# Substitutions in a minibinder against a Penicillium DUF4219 protein

The starting design is a 68-residue, three-helix minibinder that lays its first helix across its target, a DUF4219 domain-containing protein from Penicillium. All structures here are models, and every effect on binding is a prediction drawn from them, not a measurement.

Target sequence (possibly one domain of the protein): METASILSATKGEKLKDETQWRTWFSRVRTYAKQKDVWELCDPDAVTAEVAAASPESERLTIRPEPRTKPRVPAYPEEGDAEEKRTWRDRMDLFKIEHSNWQIETKGLNDVNDFISTYIDPVHYLEVSPLETPYERLVYLKSRFGETVAYREEIRMKWRYFST

Starting design: SKEDMKLVLIKAYHVYFFIFFKKNTGNPERKKKYIKKGKKIAKEIAAYKDQLSERQLSMLKEMEEELQ

Co-folded model of the target and the binder:
């Protein structure tokens, strides 16, 4: 397979500790932007609910909701011609939504694989339970990067647990 | 053991993150998912109760309460 060749071709240093954080994070961000999913992965972004609860003076990047798998419209077996025409219109929309969902999902999976490829194996146990690139980047930034104030509580509670 | 405690510390970090994620999502289905994940990992930490300090046991109880 080309996995080892791909790693060699990128020449990226794996994230082991904080000394590689800035360069590593920049590479992940660039890759996620190329996949058009950076907004879903950005560890500094917050939900709309957190932003709405924030002080008026604070500027926050809003994380959009990931697309959900669309449902296939049910065919109206007992419907009249207008109901069947409406179903056809809904079916046409479904096809577009499904394609967009597939593209986004693949992009997110590719970023997850990129993260797994470019972290030092010593971190695999820590990262494997985190299913999305967002969760992984929030975690890794809290360990090796500079975290935002509202997430500092996590780091402090964990530090206290560790003593 | 030293290796058991290393594993427990990783699990504790995850629990704190799942508590954070459940507090910071408006999506009810994601909130339920984060609570479920956090509960599972807190239960795994509880399997090491004999190796936890009194402080750590108190903190584990707090984790479990946050995940209600």
């Amino acid at each position: 397979m080309e996995t080892a060749s791909i790693l060699s071709a990128t020449k990226g240093e794996k994230l082991k500790d904080e000394t590689q954080w800035r360069t590593w994070f920049s590479r992940v961000r660039t890759y996620a932007k190329q996949k058009d999913v950076w907004e879903l992965c950005d560890p500094d972004a917050v939900t709309a609910e957190v932003a709405a609860a924030s002080p008026e003076s604070e500027r926050l990047t809003i994380r959009p909701e990931p697309r959900t798998k669309p449902r296939v419209p049910a065919y109206p077996e007992e419907g009249d011609a207008e109901e069947k025409r409406t179903w056809r219109d809904r079916m046409d929309l479904f096809k577009i939504e499904h394609s967009n969902w597939q593209i986004e999902t693949k992009g997110l999976n590719d970023v997850n694989d990129f993260i797994s490829t470019y972290i030092d194996p010593v971190h695999y146990l820590e990262v494997s339970p985190l299913e999305t690139p967002y969760e992984r980047l929030v975690y890794l930034k809290s360990r090796f990067g500079e975290t935002v104030a509202y997430r500092e509580e996590i780091r402090m509670k964990w530090r206290y647990f560790s003593t | 053991s030293k290796e058991d405690m290393k594993l427990v510390l990783i699990k504790a970090y995850h629990v704190y993150f799942f508590i954070f994620f459940k507090k910071n999502t408006g999506n009810p289905e994601r909130k339920k998912k984060y609570i479920k994940k956090g509960k599972k990992i807190a239960k795994e930490i509880a399997a090491y109760k004999d190796q936890l300090s009194e402080r750590q046991l108190s903190m584990l109880k707090e984790m479990e309460e946050e995940l209600q």

Binder helix 1 presents a row of aromatic side chains to a target surface that includes V138, Y139, S142, I154 and W158. Helix 2 meets the target's acidic E65, E131 and E135, while helix 3 rests against its Y160, F161 and T163. Each trial makes substitutions in the current lead, the best design so far, which at first is the starting design.

## Trial 1: A12->G/F17->Y/R30->Q

Problem: Binder A12 packs on target F161, binder F17 on target V138, Y139, S142 and I154, and binder R30 forms a salt bridge with target E65. Does A12->G/F17->Y/R30->Q weaken binding?

Solution: No, predicted binding is about the same, and the lead stays. Y17 adds a hydrogen bond to target S142, while G12 only grazes the target and Q30 loses steady contact. Gains and losses may cancel.

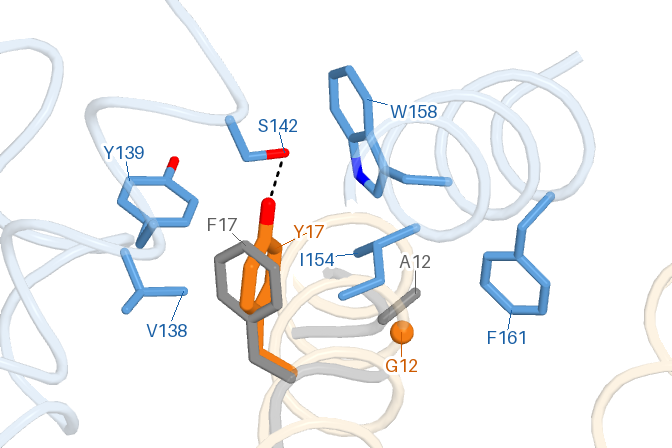
F17->Y and A12->G near target S142 and F161, with old side chains gray, new ones orange and target residues blue. These views use one predicted model apiece and draw its polar contacts as dashes; some don't hold up in repeat predictions, and the text doesn't count them.

## Trial 2: F17->Y/F21->K/N24->K

Problem: Binder F17 sits against target V138 and Y139, binder F21 against target Y134, E135 and V138, and binder N24 against target V50. What is expected of F17->Y/F21->K/N24->K?

Solution: Binding is likely impaired, and the variant cannot be docked with confidence. Y17 appeared in a tolerated variant, so suspicion falls on the lysines, which bring charge to largely nonpolar contacts.

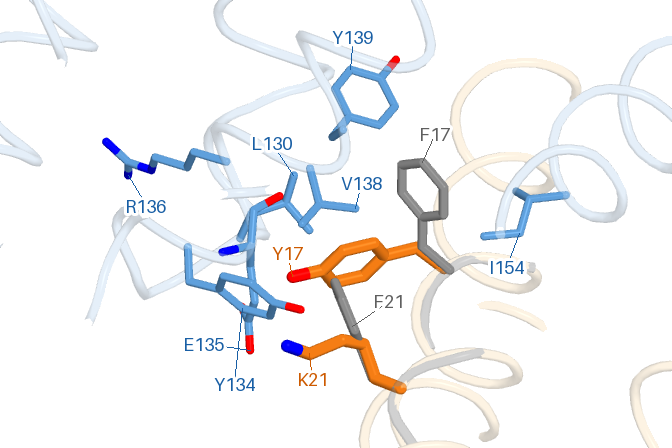
F17->Y and F21->K, overlaid on the earlier pose, near target Y134, V138 and Y139.

## Trial 3: I10->K

Problem: Binder I10 leans on target E126. Should we worry about I10->K?

Solution: No, the model suggests it leaves binding about the same, so I10 stays. K10 rests on the same glutamate without forming a salt bridge, which may be why its charge brings no benefit.

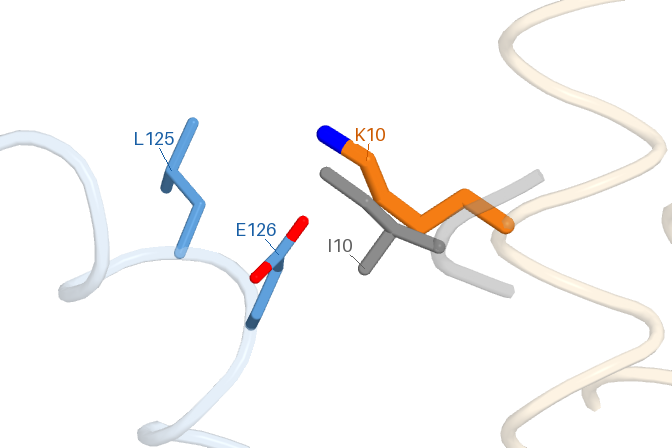
I10->K beside target L125 and E126.

## Trial 4: I10->M/Y13->W/H14->Q

Problem: Binder I10 touches target E126. Binder Y13 packs on target Y139, R143 and W158 and hydrogen-bonds to S142, while binder H14 bonds to the target's E126 backbone. Is I10->M/Y13->W/H14->Q a gain, a loss or neutral?

Solution: A predicted gain, and it becomes the current lead. M10 also reaches target L125, and Q14 keeps the backbone bond. W13 hydrogen-bonds to target Y139 and extends to I154 and R155. Broader packing may help, but no single substitution can be credited.

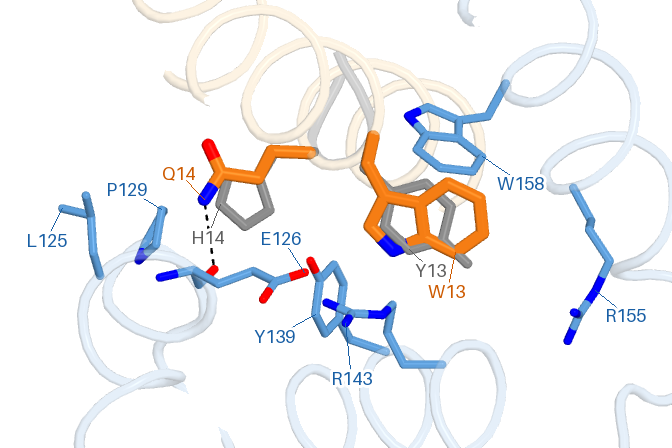
Y13->W and H14->Q among target E126, P129, Y139 and W158.

## Trial 5: N27->S/Y34->R/Q56->Y

Problem: Binder N27 grazes target E65, binder Y34 packs on and hydrogen-bonds to target E135, and binder Q56 bonds to the target's F161 backbone. Does N27->S/Y34->R/Q56->Y weaken binding?

Solution: Yes, it is predicted to be far weaker, with no reliable placement on the target. Disturbing contacts on helices 2 and 3 together may be too much.

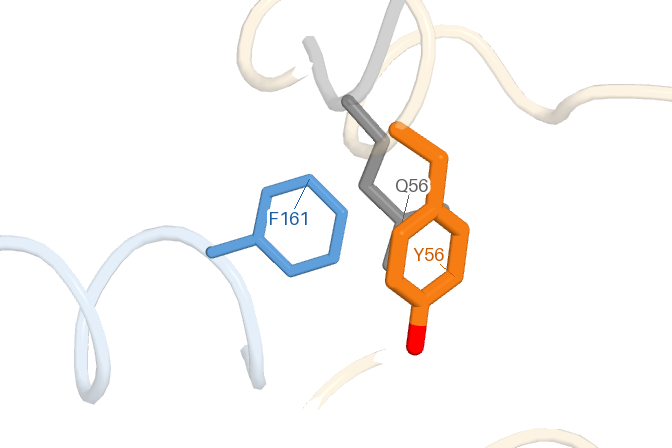
Q56->Y, overlaid on the earlier pose, beside target F161.

## Trial 6: F17->H/Y34->W

Problem: Binder F17 packs on target V138, Y139, S142 and I154, and binder Y34 engages target E135. How should F17->H/Y34->W compare with the current lead?

Solution: Binding is likely impaired. H17 hydrogen-bonds to target S142 but leaves V138, and W34 keeps the bond to target E135 while reaching L130. Binder Q14 loses its hold on target E126 and P129, suggesting a shift in seating that either substitution could cause.

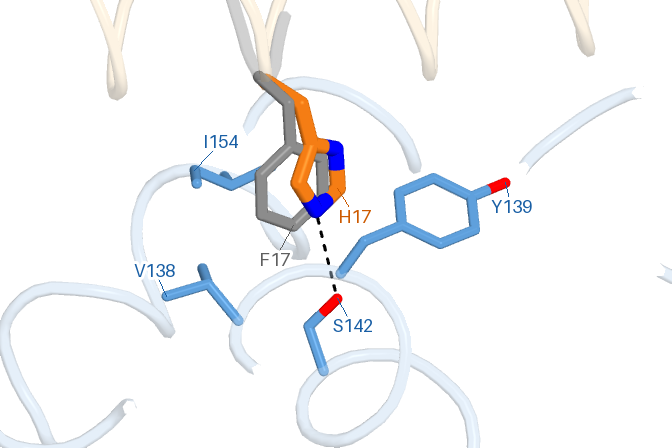
F17->H among target V138, Y139, S142 and I154.

## Trial 7: F21->N

Problem: Binder F21 covers target E135 and V138. Is F21->N cause for concern?

Solution: Yes, binding is predicted to worsen. N21 makes no lasting contact, and binder W13 and F17 lose some of theirs. A short, polar amide probably cannot replace a ring that covers the valine and steadies the helix.

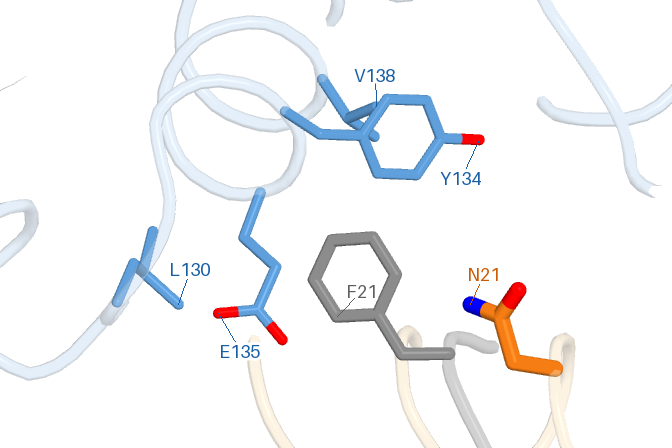
F21->N near target L130, Y134, E135 and V138.

## Trial 8: R55->T/M63->V

Problem: Binder R55 hydrogen-bonds to the backbone of target Y160, F161 and T163, and binder M63 packs on target F161. Is R55->T/M63->V a gain, a loss or neutral?

Solution: A predicted loss, with the binding geometry left uncertain. Both replacements are short and beta-branched, so they may fall short of the target and suit the helix less well.

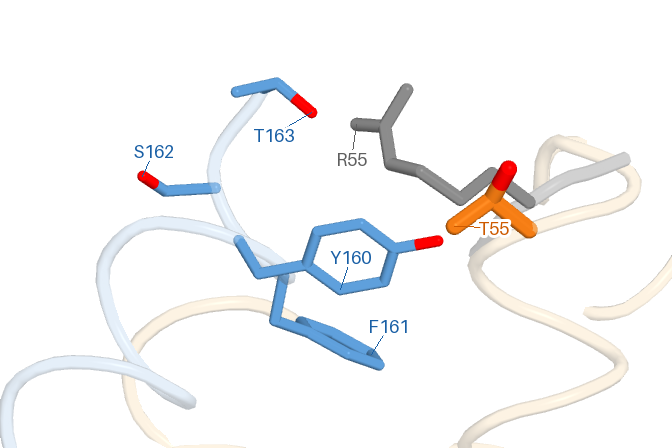
R55->T near target Y160, F161, S162 and T163.

## Trial 9: K33->E

Problem: Binder K33 forms a salt bridge with target E131. Does K33->E weaken binding?

Solution: No, computed binding is essentially unchanged, and K33 stays. E33 puts like charges close together, so the contacts do not explain this tolerance, though water may screen the pair.

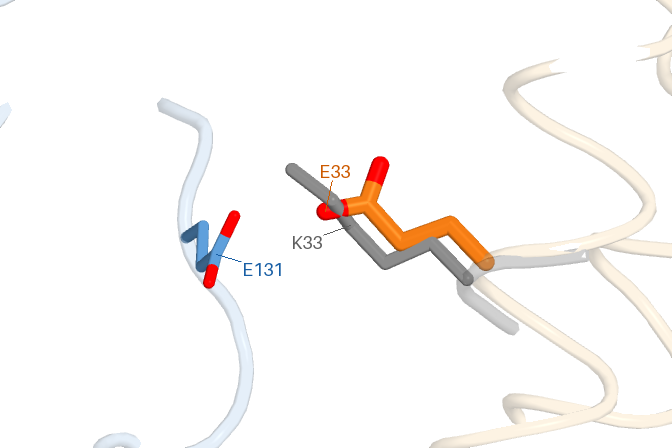
K33->E beside target E131.

## Trial 10: F20->K

Problem: Binder F20 packs on target Y150, R151 and I154. What is the expected outcome of F20->K?

Solution: Binding is likely much impaired, and no dependable pose emerges. Lysine probably fails both by removing a broad nonpolar surface and by bringing positive charge near target R151.

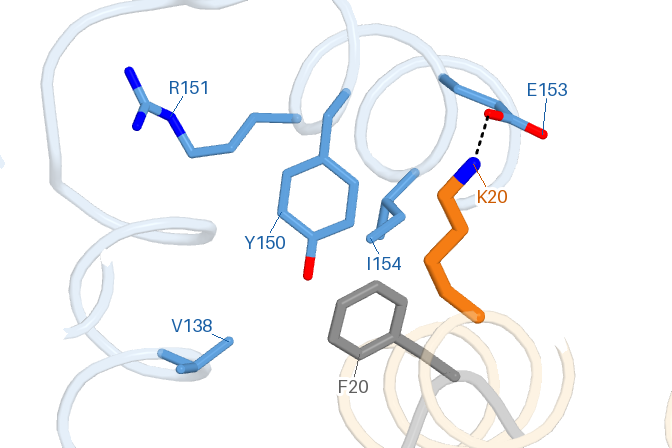
F20->K near target Y150, R151 and I154.

## Trial 11: K33->I/Y34->R/M59->Q

Problem: Binder K33 pairs with target E131, binder Y34 with target E135, and binder M59 lies on target Y160 and F161. Might K33->I/Y34->R/M59->Q wreck binding?

Solution: Yes, predicted binding is far worse, and the model cannot settle on a pose. Position 33 has already tolerated charge reversal, so losing the ring at 34 or the nonpolar packing at 59 seems likelier to matter.

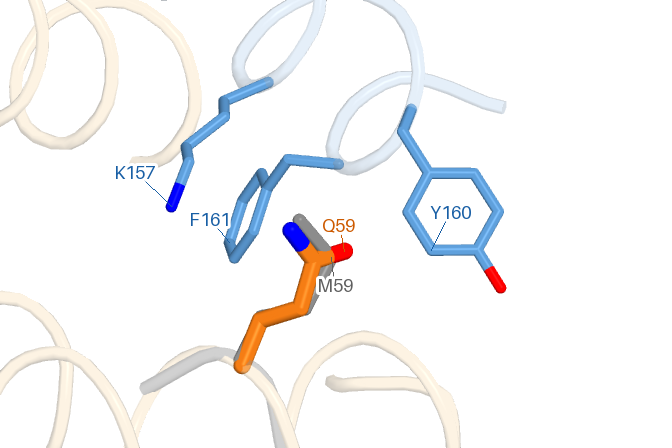
M59->Q, overlaid on the earlier pose, near target K157, Y160 and F161.

## Trial 12: Y16->D

Problem: Binder Y16 lies against target K157 and W158. Is Y16->D a gain, a loss or neutral?

Solution: A predicted loss. D16 holds no steady contact, even with the lysine, and binder L9 loses its backbone hydrogen bond to target W158. This site appears to value reach and packing over opposite charge.

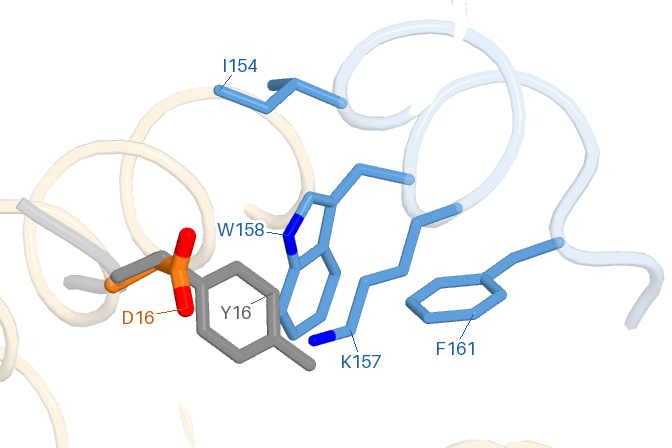
Y16->D near target I154, K157, W158 and F161.

## Trial 13: L9->F

Problem: Binder L9 packs on target F161 and S162, and its backbone hydrogen-bonds to target W158. Does L9->F weaken binding?

Solution: No, modelled binding is about equal, and L9 stays. F9 makes the same contacts, so the extra bulk seems to fit without adding anything.

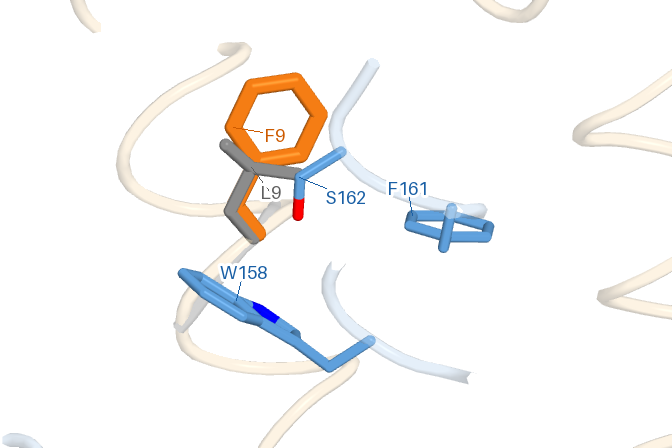
L9->F beside target W158, F161 and S162.

## Trial 14: Y16->F/Y34->R

Problem: Binder Y16 packs on target K157 and W158, and binder Y34 hydrogen-bonds to target E135. What should we expect from Y16->F/Y34->R?

Solution: Binding is likely far poorer, with no trustworthy pose. F16 removes only a hydroxyl, whereas R34 has now appeared in three severe losses. Arginine is the main suspect despite the nearby glutamate, though it is not tested alone.

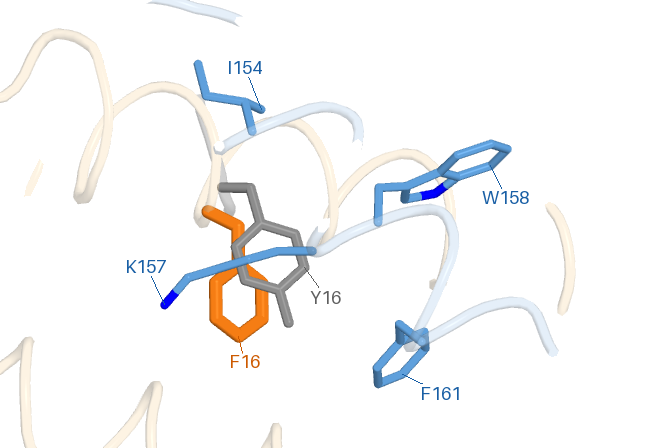
Y16->F, overlaid on the earlier pose, near target K157 and W158.

## Trial 15: W13->Y/R55->K

Problem: Binder W13 hydrogen-bonds to target Y139 and packs widely, from S142 to W158. Binder R55 bonds to the backbone of target Y160, F161 and T163. Should W13->Y/R55->K worry us?

Solution: No, it is predicted to enhance binding and becomes the current lead. The restored Y13 regains its hydrogen bond to target S142, and K55 still bonds to target Y160 and T163. Contacts are fewer, so fit may matter more than size, but the two effects cannot be separated.

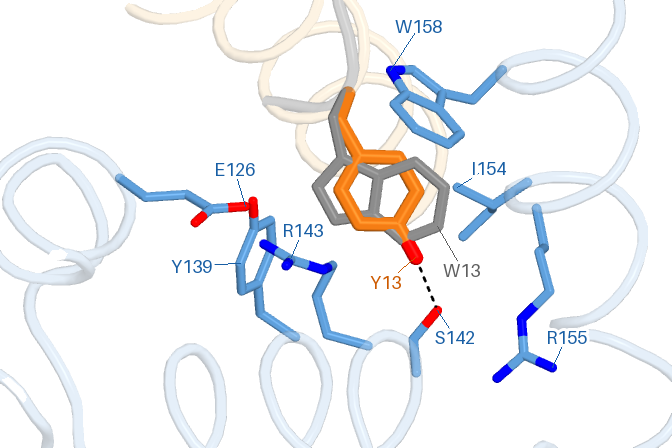
W13->Y among target Y139, S142, R143, I154 and W158.

## Trial 16: Y16->L/F18->V/K55->W

Problem: Binder Y16 touches target K157 and W158, binder F18 touches target P129 and L130, and binder K55 bonds to target Y160 and T163. Is Y16->L/F18->V/K55->W a gain, a loss or neutral?

Solution: A large predicted loss, without a convincing docked structure. Helix 1 gives up two rings and helix 3 a flexible hydrogen-bond donor, and any of these could contribute.

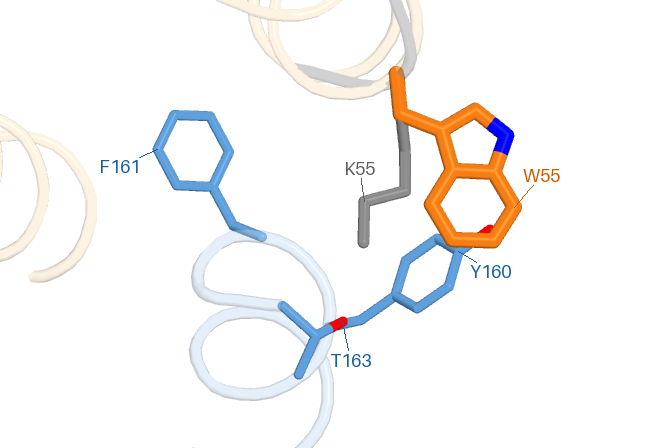
K55->W, overlaid on the earlier pose, near target Y160, F161 and T163.

## Trial 17: F18->H/N27->F/K33->L

Problem: Binder F18 packs on target P129 and L130, binder loop residue N27 brushes target E65, and binder K33 pairs with target E131. Does F18->H/N27->F/K33->L weaken binding?

Solution: Yes, it is computed to be much weaker, and its placement is uncertain. Histidine may be too polar for the proline and leucine, or phenylalanine may disturb the loop.

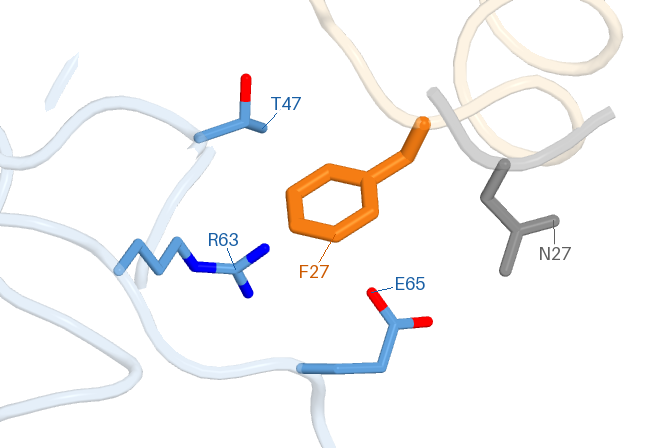
N27->F near target T47, R63 and E65.

## Trial 18: F17->H

Problem: Binder F17 packs on target V138, Y139, S142 and I154. How is F17->H alone expected to compare with the current lead?

Solution: Binding is likely much improved, and this becomes the lead. H17 keeps the nonpolar contacts and hydrogen-bonds to target S142, while binder Y13 gains a bond to that serine's backbone. Binder F20 now reaches target V138, and binder F21 reaches target L130. A compact polar ring probably satisfies the serine and lets its neighbors settle closer. The same substitution accompanied a loss in trial 6, but alongside binder W34, W13 and R55, so context appears to matter.

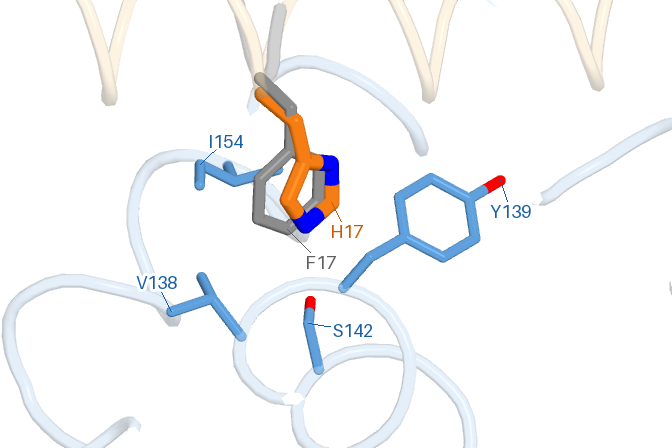
F17->H against target V138, Y139, S142 and I154.

## Trial 19: F20->K/K33->E/K55->Y

Problem: Binder F20 packs on target V138, Y150 and I154, binder K33 pairs with target E131, and binder K55 bonds to target Y160 and T163. Could F20->K/K33->E/K55->Y wreck binding?

Solution: Yes, binding is predicted to worsen sharply. K20 scarcely meets target V138, E33 faces a like charge, and Y55 trades the hydrogen bonds for packing on target K157. Binder L9 also slips off target F161. F20->K was very damaging alone and may account for much of this.

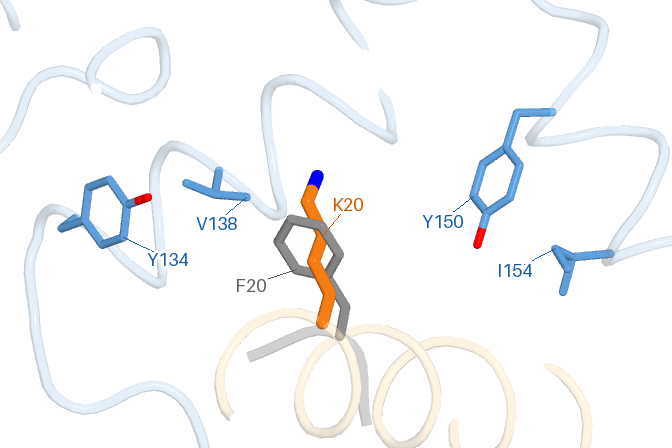
F20->K near target Y134, V138, Y150 and I154.

## The final design

The best design comes from trial 18 and carries I10->M/H14->Q/F17->H/R55->K, with position 13 back at tyrosine. It is predicted to bind far better than the start, through a confidently modelled interface.

Final sequence: SKEDMKLVLMKAYQVYHFIFFKKNTGNPERKKKYIKKGKKIAKEIAAYKDQLSEKQLSMLKEMEEELQ

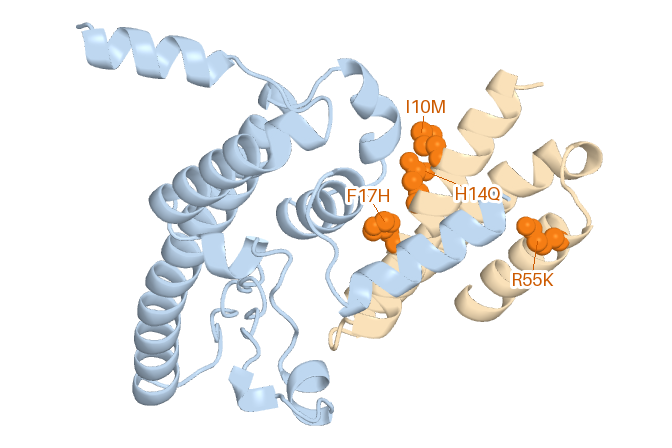
The final complex, with the target pale blue, the binder pale orange and side chains that differ from the start as orange spheres.

## What this target wants from a binder

The predictions favor an aromatic face on binder helix 1 with a polar center. Binder H17 and Y13 hydrogen-bond to target S142. Around them, binder F20 and F21 cover target V138 and its neighbors, and binder Y16 lies on target K157 and W158. Charged or small polar side chains at 16, 20 and 21 are disfavored.

Evidence from combined substitutions is less direct. It supports keeping binder F18 on target P129 and L130, binder Y34 on target E135, and a long, flexible hydrogen-bond donor such as lysine at binder position 55 for the end of the target chain. Arginine at 34, and short or aromatic side chains at 55, appear only in predicted losses.

Binder positions 9, 10 and 33 look more forgiving. In these models, preserving ring packing and satisfying the target's serine count for more than placing opposite charges side by side.